The target, ribosomal RNA small subunit methyltransferase D: MARRGSVRIVAGRWRGRRIPVPPAPGLRPTPGRLRETLFNWLGPGIEGARVLDAFAGSGALGLEAASRGAAFVLMLERDRRVAAHLRRQVEALGAGATVRVAAADALAWLRRPPDAAGGPFDLVFLDPPFGAGLMGPALARLAAGGWLAPGGRVYGEQPARAPLPELPAGWRIVRRSRAGDALGWLAEPPASRNGPEAQAGGTLPRD

The starting design, a 74-residue minibinder: MKGSLSARTRRGNVVVADWEIVNGSVLFVEVYNDDEFLRIYQFFFRRVSRRRGEAIARRVLAEALARQNALEAQ

Predicted complex (target, then binder):
């Protein structure tokens, strides 16, 4: 019998609200201390951000981002029952102008052209299930281009005892922190994201 | 305020545009091919009616249908 729990929103317009966690096997929210740490790393950069919560689960990360002023949060959740639960929580918060939930497999979805799917994003959360081998493929899809806006960053969460992932070429982990059995890290792609294609819309650069 | 529009591709797959107006001012249109989530659109207004929201969703559906038909022809 799965025990009901909740996730408390830490800051922002829904500070103190408790979000019920659905009774699903293996569904574990990001530890509260890691969430606080992540949003301290992001600072004012969360305000106005477009956010992808690729493995939304309980919604802890995406809902916190929206509470702290993200302009748009897309939550992907493969399990239709968990996705339906998240939609009910978004409705209960009155957050539907900012937060949207889609029942989708994140890796399959990331194979699509980014501009056709609702990207680019300023921030992507990657909190995949342990041992499913999804982190590497997800990073590879993000690195293929178009998913991250200029200055975009990726948060990843993994088992504390696992080695850090092999990052795509030129990417760097710029922050990391451990809480209990979880390790959270923040990564940045190389600064050359503002290349010719972003400005090349059929014209020469002005300078 | 919500609605759903659909149409079939030439091969018979169902393209769906699920739309919702939130707070009278934001229109979302979510597009699916059968049950597969494809994309989401977000439009901002001072105020948007059901009629206008549905008209935009119908245009989004038509564009999505054309794209899926083109992909099926490859």
């Amino acid at each position: 019998m799965a025990r009901r729990g909740s996730v408390r929103i830490v800051a922002g317009r829904w500070r103190g609200r408790r979000i019920p966690v659905p009774p699903a096997p293996g569904l574990r929210p990001t530890p509260g201390r890691l969430r606080e740490t992540l949003f301290n790393w992001l600072g004012p950069g969360i305000e106005g951000a477009r956010v992808l919560d690729a493995f939304a689960g309980s919604g802890a990360l995406g809902l916190e981002a929206a509470s702290r002023g993200a302009a748009f949060v897309l939550m992907l959740e493969r399990d239709r029952r968990v996705a339906a639960h998240l939609r009910r929580q978004v409705e209960a918060l009155g957050a539907g102008a900012t937060v949207r939930v889609a029942a989708a497999d994140a890796l399959a979805w990331l194979r699509r052209p980014p501009d056709a799917a609702g990207g680019p994003f300023d921030l992507v959360f990657l909190d995949p299930p342990f041992g499913a081998g999804l982190m590497g493929p997800a990073l590879a899809r993000l690195a293929a281009g178009g998913w991250l806006a200029p200055g975009g960053r990726v948060y990843g969460e993994q088992p504390a005892r696992a080695p850090l992932p092999e990052l795509p070429a030129g990417w760097r982990i710029v922050r990391r922190s451990r809480a209990g059995d979880a390790l959270g890290w923040l990564a940045e792609p190389p600064a050359s994201r503002n290349g010719p294609e972003a400005q090349a819309g059929g014209t020469l650069p002005r300078d | 305020m919500k609605g759903s529009l659909s149409a079939r591709t030439r091969r018979g797959n169902v393209v769906v545009a699920d739309w919702e107006i939130v707070n009278g001012s934001v229109l979302f249109v979510e597009v699916y091919n059968d049950d597969e989530f494809l994309r989401i659109y977000q439009f901002f207004f001072r105020r948007v009616s059901r009629r206008r929201g549905e008209a935009i969703a119908r245009r989004v559906l038509a564009e999505a249908l054309a794209r899926q038909n083109a992909l099926e022809a490859q």

The site centred on target strands carrying Phe72, Leu74, Leu76, Arg100 and Ala102, bordered by Trp109, Arg112, Ala116 and Ala117. The binder's fourth strand lay across this largely hydrophobic surface, while its Glu20 and Glu30 formed salt bridges with the target's Arg100. All structures and binding outcomes here were computed, and none was measured. Each round modified the parent, the best design up to that point.

Round 1 combined Asn23→Arg and Arg39→Gly. Asn23, in a loop, had grazed target Ala97; Arg39, on the fourth strand, had rested against target Ala116 and Ala117, hydrogen-bonding to the Ala116 backbone. The variant scored far above the start and became the parent. Arg23 hydrogen-bonded to the backbone of target Gly94, despite the like charge of target Arg13 nearby. Gly39 made little contact, but its neighbour Ile40 gained a backbone-to-backbone hydrogen bond with target Ala117, and Tyr41 bonded to target Ala116. Removing a long side chain may have let the strand settle closer.

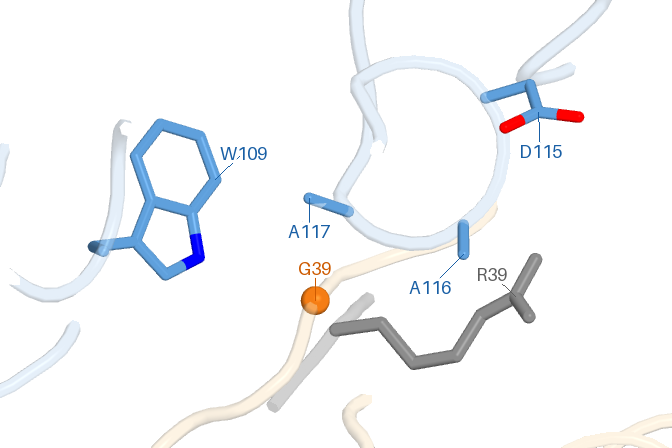
Arg39→Gly beside target Trp109, Ala116 and Ala117, with the old side chain gray, the new one orange and target residues blue. Dashes in these pictures mark polar contacts in a single prediction; the text counts only contacts that most of the models share.

Round 2 tried Asn33→Tyr on the third strand and Val48→Ile in a loop, where neither residue had touched the target consistently. The pair came out behind in the prediction. The replacements made no steady contact either, and although binder Glu63 lost touch with target Pro205, the contacts offered no clear explanation.

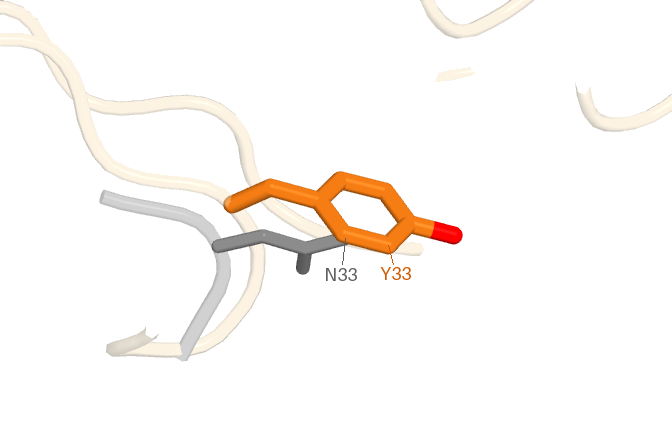
Asn33→Tyr, with no target residue near enough to draw.

Ile40→Ala, Phe43→His and Arg67→Met followed in round 3. Ile40 had nestled against target Phe72, Leu74 and Arg100, Phe43 against target residues 202 to 204, and the helix residue Arg67 against target Ala116. This design scored below the parent. Ala40 kept the backbone bond but, of the three side-chain partners, reached only Leu74. His43 retained just target Leu204, and Met67 shifted to target Pro113. Thinner hydrophobic packing was a plausible cause.

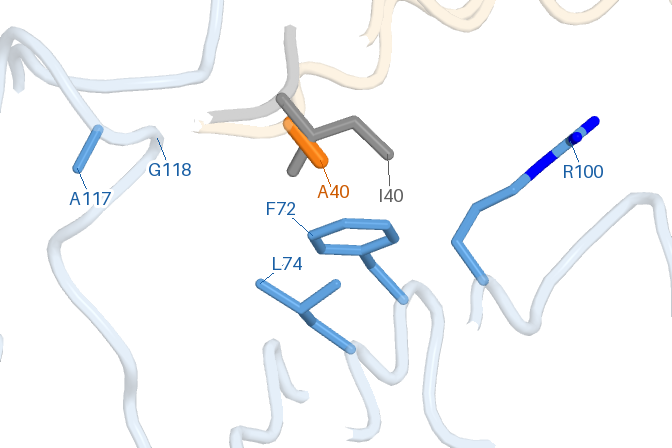
Ile40→Ala among target Phe72, Leu74, Arg100 and Ala117.

Round 4 brought Asp34→Asn, Tyr41→Ile and Leu71→Glu. Tyr41 had leaned on target Ala116 and bonded to its backbone, while the loop residue Asp34 and the helix residue Leu71 had no steady partners. The combination came out ahead in the prediction and was carried forward. Glu71 formed a salt bridge with target Arg112, whereas Ile41 only brushed Ala116 and Asn34 remained free. The new charge pair probably outweighed the lost contacts, though it was not tested alone.

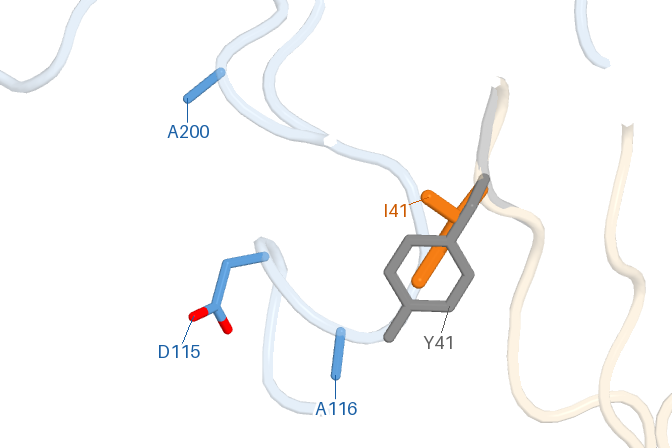
Tyr41→Ile near target Asp115, Ala116 and Ala200.

In round 5 the substitutions were Glu30→Lys, Phe44→Val and Arg47→Leu. Glu30, on the third strand, had paired with target Arg100; the other two had skimmed the target's C-terminal tail. The variant scored far below the parent, and no reliable binding arrangement emerged. The charge reversal was the likeliest culprit, since lysine would meet Arg100 with repulsion where glutamate had offered attraction.

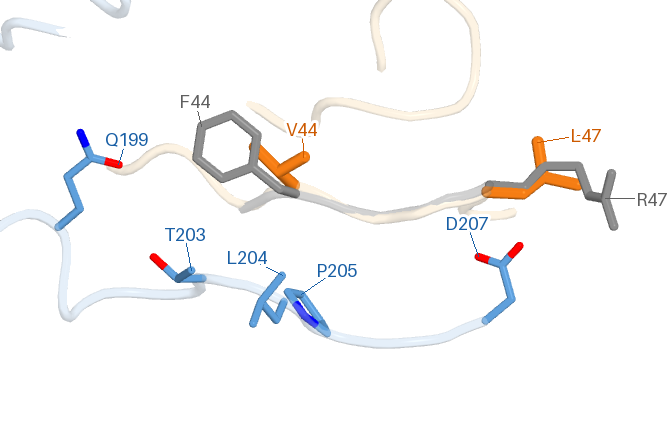
Phe44→Val and Arg47→Leu overlaid on the parent's pose, near target Thr203, Leu204, Pro205 and Asp207.

Round 6 paired Val22→Leu with Phe37→Gln. Val22, on the second strand, had touched target Ala97, and Phe37, on the fourth, had filled a patch formed by target Leu74, Leu76, Ala102, Ala104 and Trp109. Together they were expected to hurt binding badly. Leu22 added contact with target Gly96. Gln37 hydrogen-bonded to target Arg87 but left both leucines and Ala104, and the strand's backbone bonds shifted. A polar amide was probably a poor replacement for a ring on so greasy a surface.

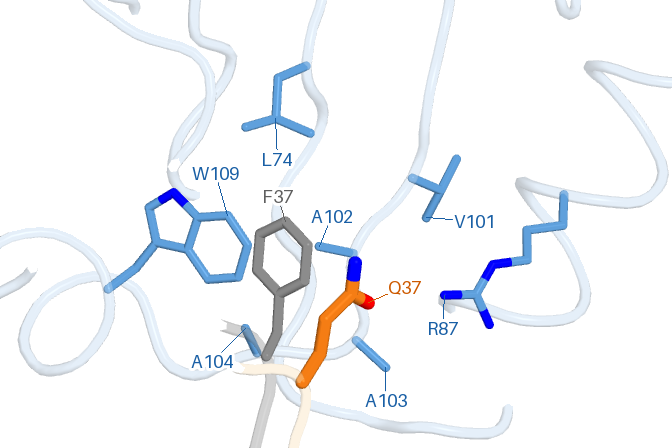
Phe37→Gln with target Leu74, Arg87, Ala102, Ala104 and Trp109.

Round 7 introduced Asn13→His and Gly39→Arg. Asn13, on the second strand, had no lasting target contact, and Gly39 had lain lightly against target Trp109, Ala116 and Ala117. The result fell far behind in the prediction. His13 stayed clear of the target, while Arg39 gained a salt bridge with target Asp115. That attractive-looking pair did not compensate, perhaps because the strand fitted better without bulk here.

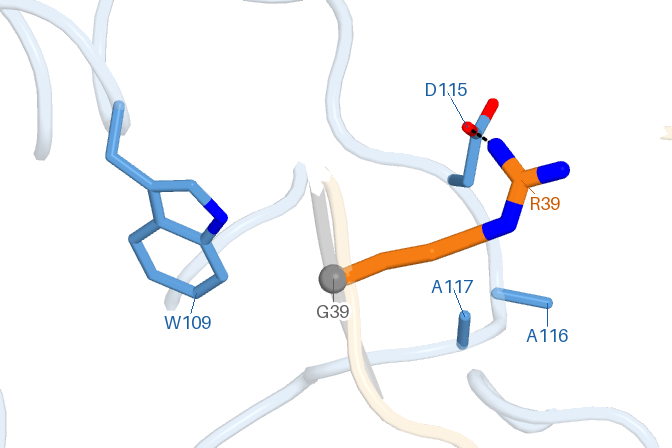
Gly39→Arg beside target Trp109, Asp115, Ala116 and Ala117.

Gln42→Leu and Arg52→Lys made up round 8. Gln42, on the fourth strand, had hydrogen-bonded to target Arg50 and touched target Phe72; Arg52, in the helix, had lain against target Arg206. The variant scored far below the parent and could not be placed on the target with confidence. Leucine cannot make the amide's hydrogen bond, which seemed a more serious change than exchanging two basic residues.

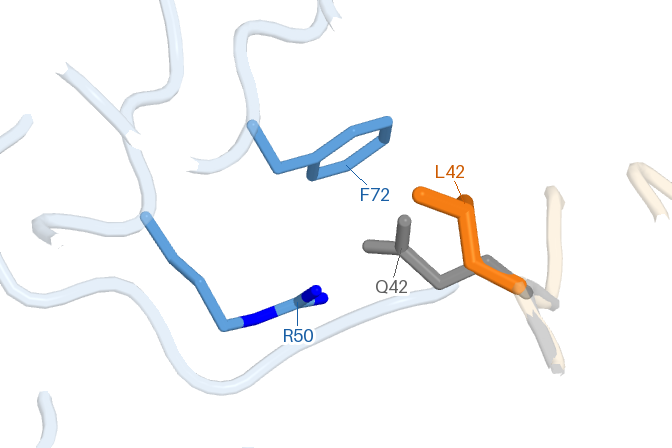
Gln42→Leu overlaid on the parent's pose, with target Arg50 and Phe72.

Round 9 tested Ile40→Ala with Phe45→Tyr. Ile40 had contacted target Leu74 and Arg100 alongside its backbone bond to target Ala117, while Phe45 had just reached target Pro205 and Arg206. The prediction put this design far behind, without a dependable pose. As in round 3, alanine may have left the middle of the interface underfilled, although Tyr45 could have contributed.

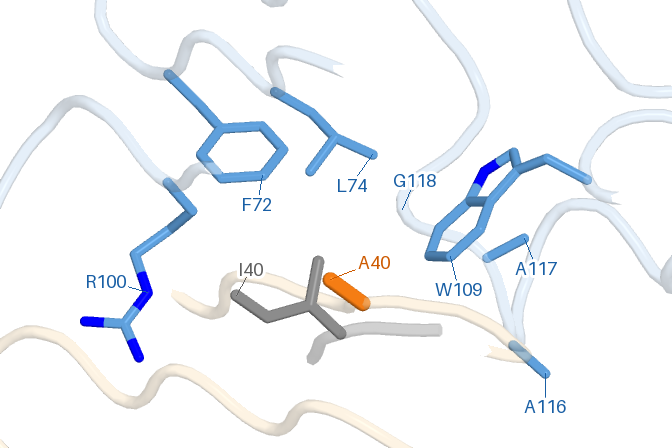
Ile40→Ala amid target Phe72, Leu74, Arg100, Trp109 and Ala117.

Round 10 combined Gly39→Arg and Glu71→Leu, both starting residues. Gly39 had grazed the target around Ala116, and Glu71 had paired with target Arg112. These were expected to hurt considerably. Arg39 again rested on target Ala116 and Ala117, and Leu71 found no partner. The lost salt bridge and the restored bulk could both have mattered, in keeping with rounds 4 and 7.

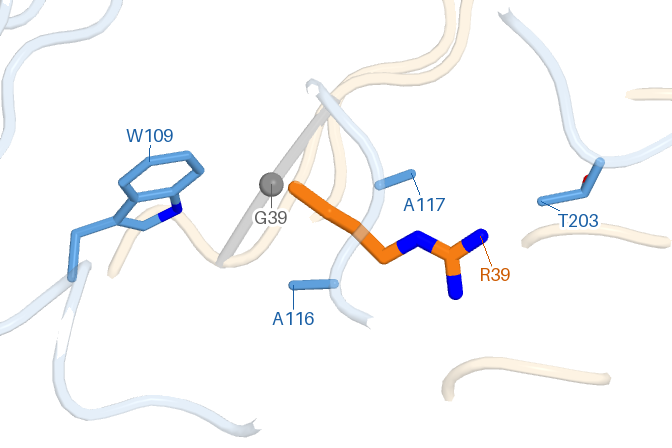
Gly39→Arg next to target Trp109, Ala116 and Ala117.

Round 11 made Leu38→Ile and Arg52→Glu. Leu38, on the fourth strand, had touched target Arg112 and hydrogen-bonded through its backbone to target Trp109; Arg52 had met target Arg206. The variant scored about level with the parent, which was retained. Ile38 kept the Arg112 contact without the hydrogen bond, and Glu52 had no steady partner. Tolerance of a charge reversal at 52 pointed further toward Gln42→Leu as the trouble in round 8.

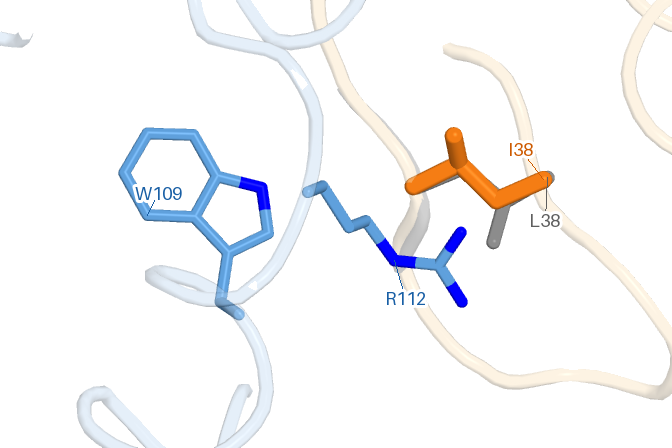
Leu38→Ile with target Trp109 and Arg112.

Val22→Tyr and Gln68→Trp came in round 12. Val22 had sat against target Ala97, and Gln68, in the helix, had brushed target Arg112. The pair came out far behind in the prediction. Tyr22 contacted target Gly96 and Ala97, and Trp68 lay against Arg112. The added contacts did not explain the drop, though large rings may have been hard to accommodate.

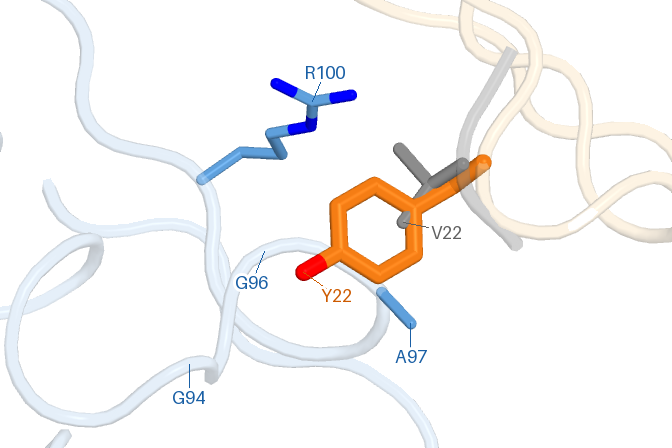
Val22→Tyr near target Gly94, Gly96, Ala97 and Arg100.

Round 13 involved Asp35→Trp, Ile40→Leu and Arg47→Tyr. The loop residues Asp35 and Arg47 had lightly touched target Arg80 and Asp207, respectively, while Ile40 had occupied its central place by target Leu74 and Arg100. The design scored far below the parent and docked differently. Trp35 took over the surface around target Phe72, Leu74 and Trp109, Leu40 ended up at target Arg80, and Tyr47 was unengaged. The tryptophan may have competed for the hydrophobic patch, displacing the strand.

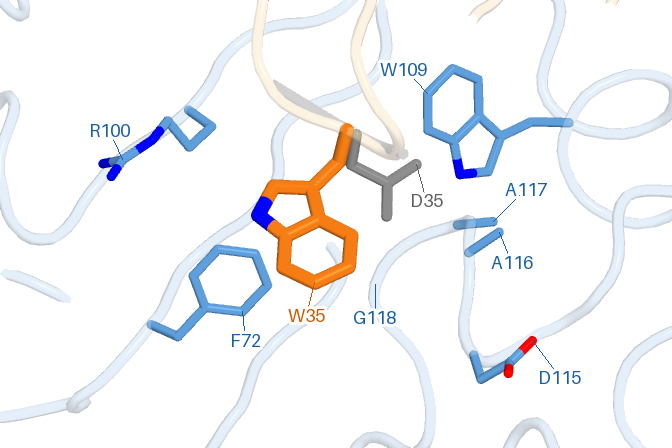
Asp35→Trp, with the old binder overlaid on the new pose, among target Phe72, Arg100, Trp109 and Ala117.

Round 14 tried Phe44→Leu and Gln68→Met. Phe44, on the fourth strand, had skimmed target residues 203 to 205, and Gln68 had made slight contact with target Arg112. The substitutions were expected to help, and the variant became the parent. Leu44 had no steady target contact, and Met68 touched Arg112 as lightly as before, so the contacts did not account for the gain.

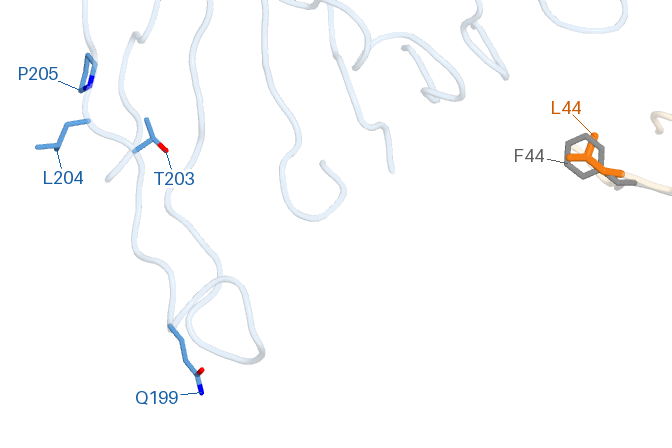
Phe44→Leu near target Thr203, Leu204 and Pro205.

Round 15 combined Glu20→Asp, Phe37→Ile and Arg67→Glu. Glu20, on the second strand, had paired with target Arg100, Phe37 had filled its hydrophobic patch, and Arg67 had grazed target Arg112, Pro113 and Ala116. The variant scored far below the parent. Asp20 kept the salt bridge, and Glu67 replaced Glu71 as Arg112's partner. Ile37 lost target Leu74, Leu76 and Ala104, and the backbone bond from Ile40 to target Ala117 disappeared. Taken with round 6, this suggested that position 37 needed the ring's reach as well as its hydrophobicity.

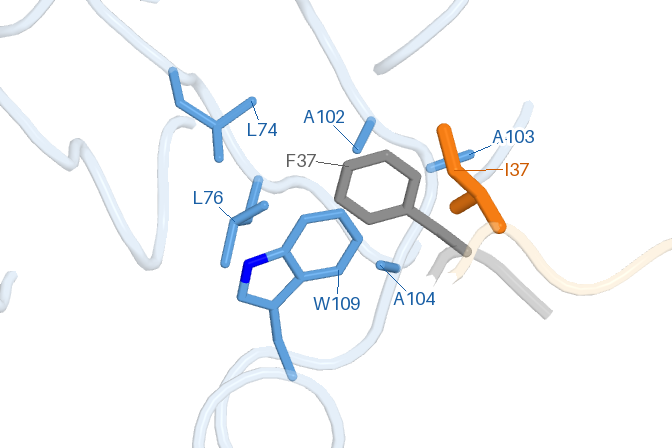
Phe37→Ile with target Leu74, Leu76, Ala102, Ala104 and Trp109.

Round 16 joined Phe28→Met to Gln42→Ile. Phe28, on the third strand, had lain against target Phe72, Ala97 and Arg100, and Gln42 had also touched Phe72. The design came out far behind in the prediction, with no trustworthy pose. Losing the flat aromatic face, the polar amide or both may have undone the fit around Phe72.

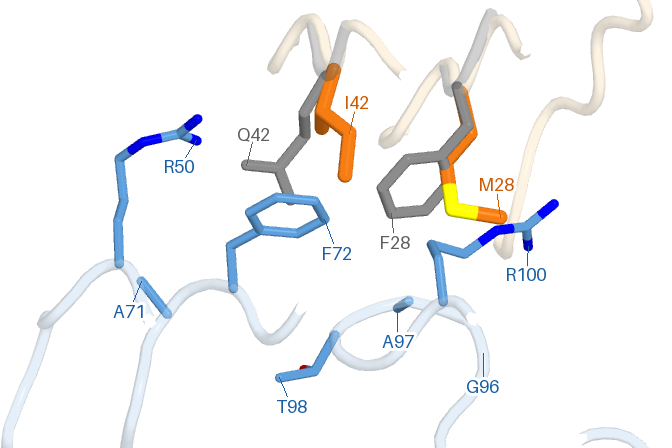
Gln42→Ile and Phe28→Met overlaid on the parent's pose, with target Arg50, Phe72, Ala97 and Arg100.

The best design was the one from round 14: MKGSLSARTRRGNVVVADWEIVRGSVLFVEVYNNDEFLGIIQFLFRRVSRRRGEAIARRVLAEALARMNAEEAQ

It carried Asn23→Arg, Asp34→Asn, Arg39→Gly, Tyr41→Ile, Phe44→Leu, Gln68→Met and Leu71→Glu, and it scored far above the start with a confidently predicted interface.

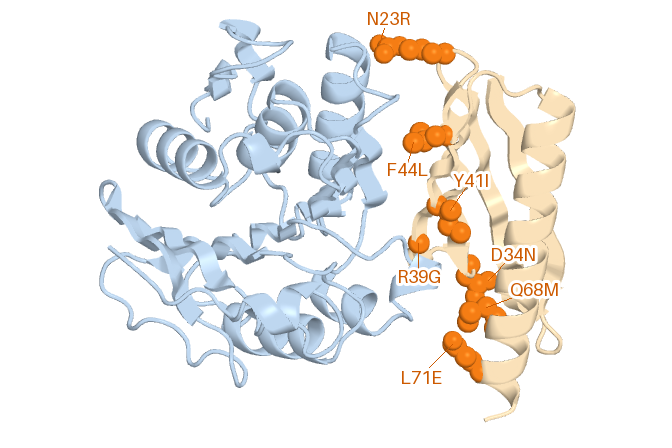
The final complex, with the target pale blue, the binder pale orange and the side chains that differ from the start as orange spheres.

Since substitutions always came in groups, preferences at single positions remain inferences. The predictions favored a hydrophobic centre: Phe37 over target Leu74, Leu76 and Trp109, Ile40 against target Leu74 with its backbone bonded to target Ala117, and Phe28 beside target Phe72. Around it they favored acids facing the target's arginines, Glu20 and Glu30 at Arg100 and Glu71 at Arg112, with Arg23 reaching the backbone of target Gly94. Glycine suited binder position 39, a compact valine 22, and a polar glutamine 42. They argued against shrinking the central hydrophobic residues, adding bulk at 22 or 39, placing a positive charge at 30, or offering the patch a competing aromatic at 35.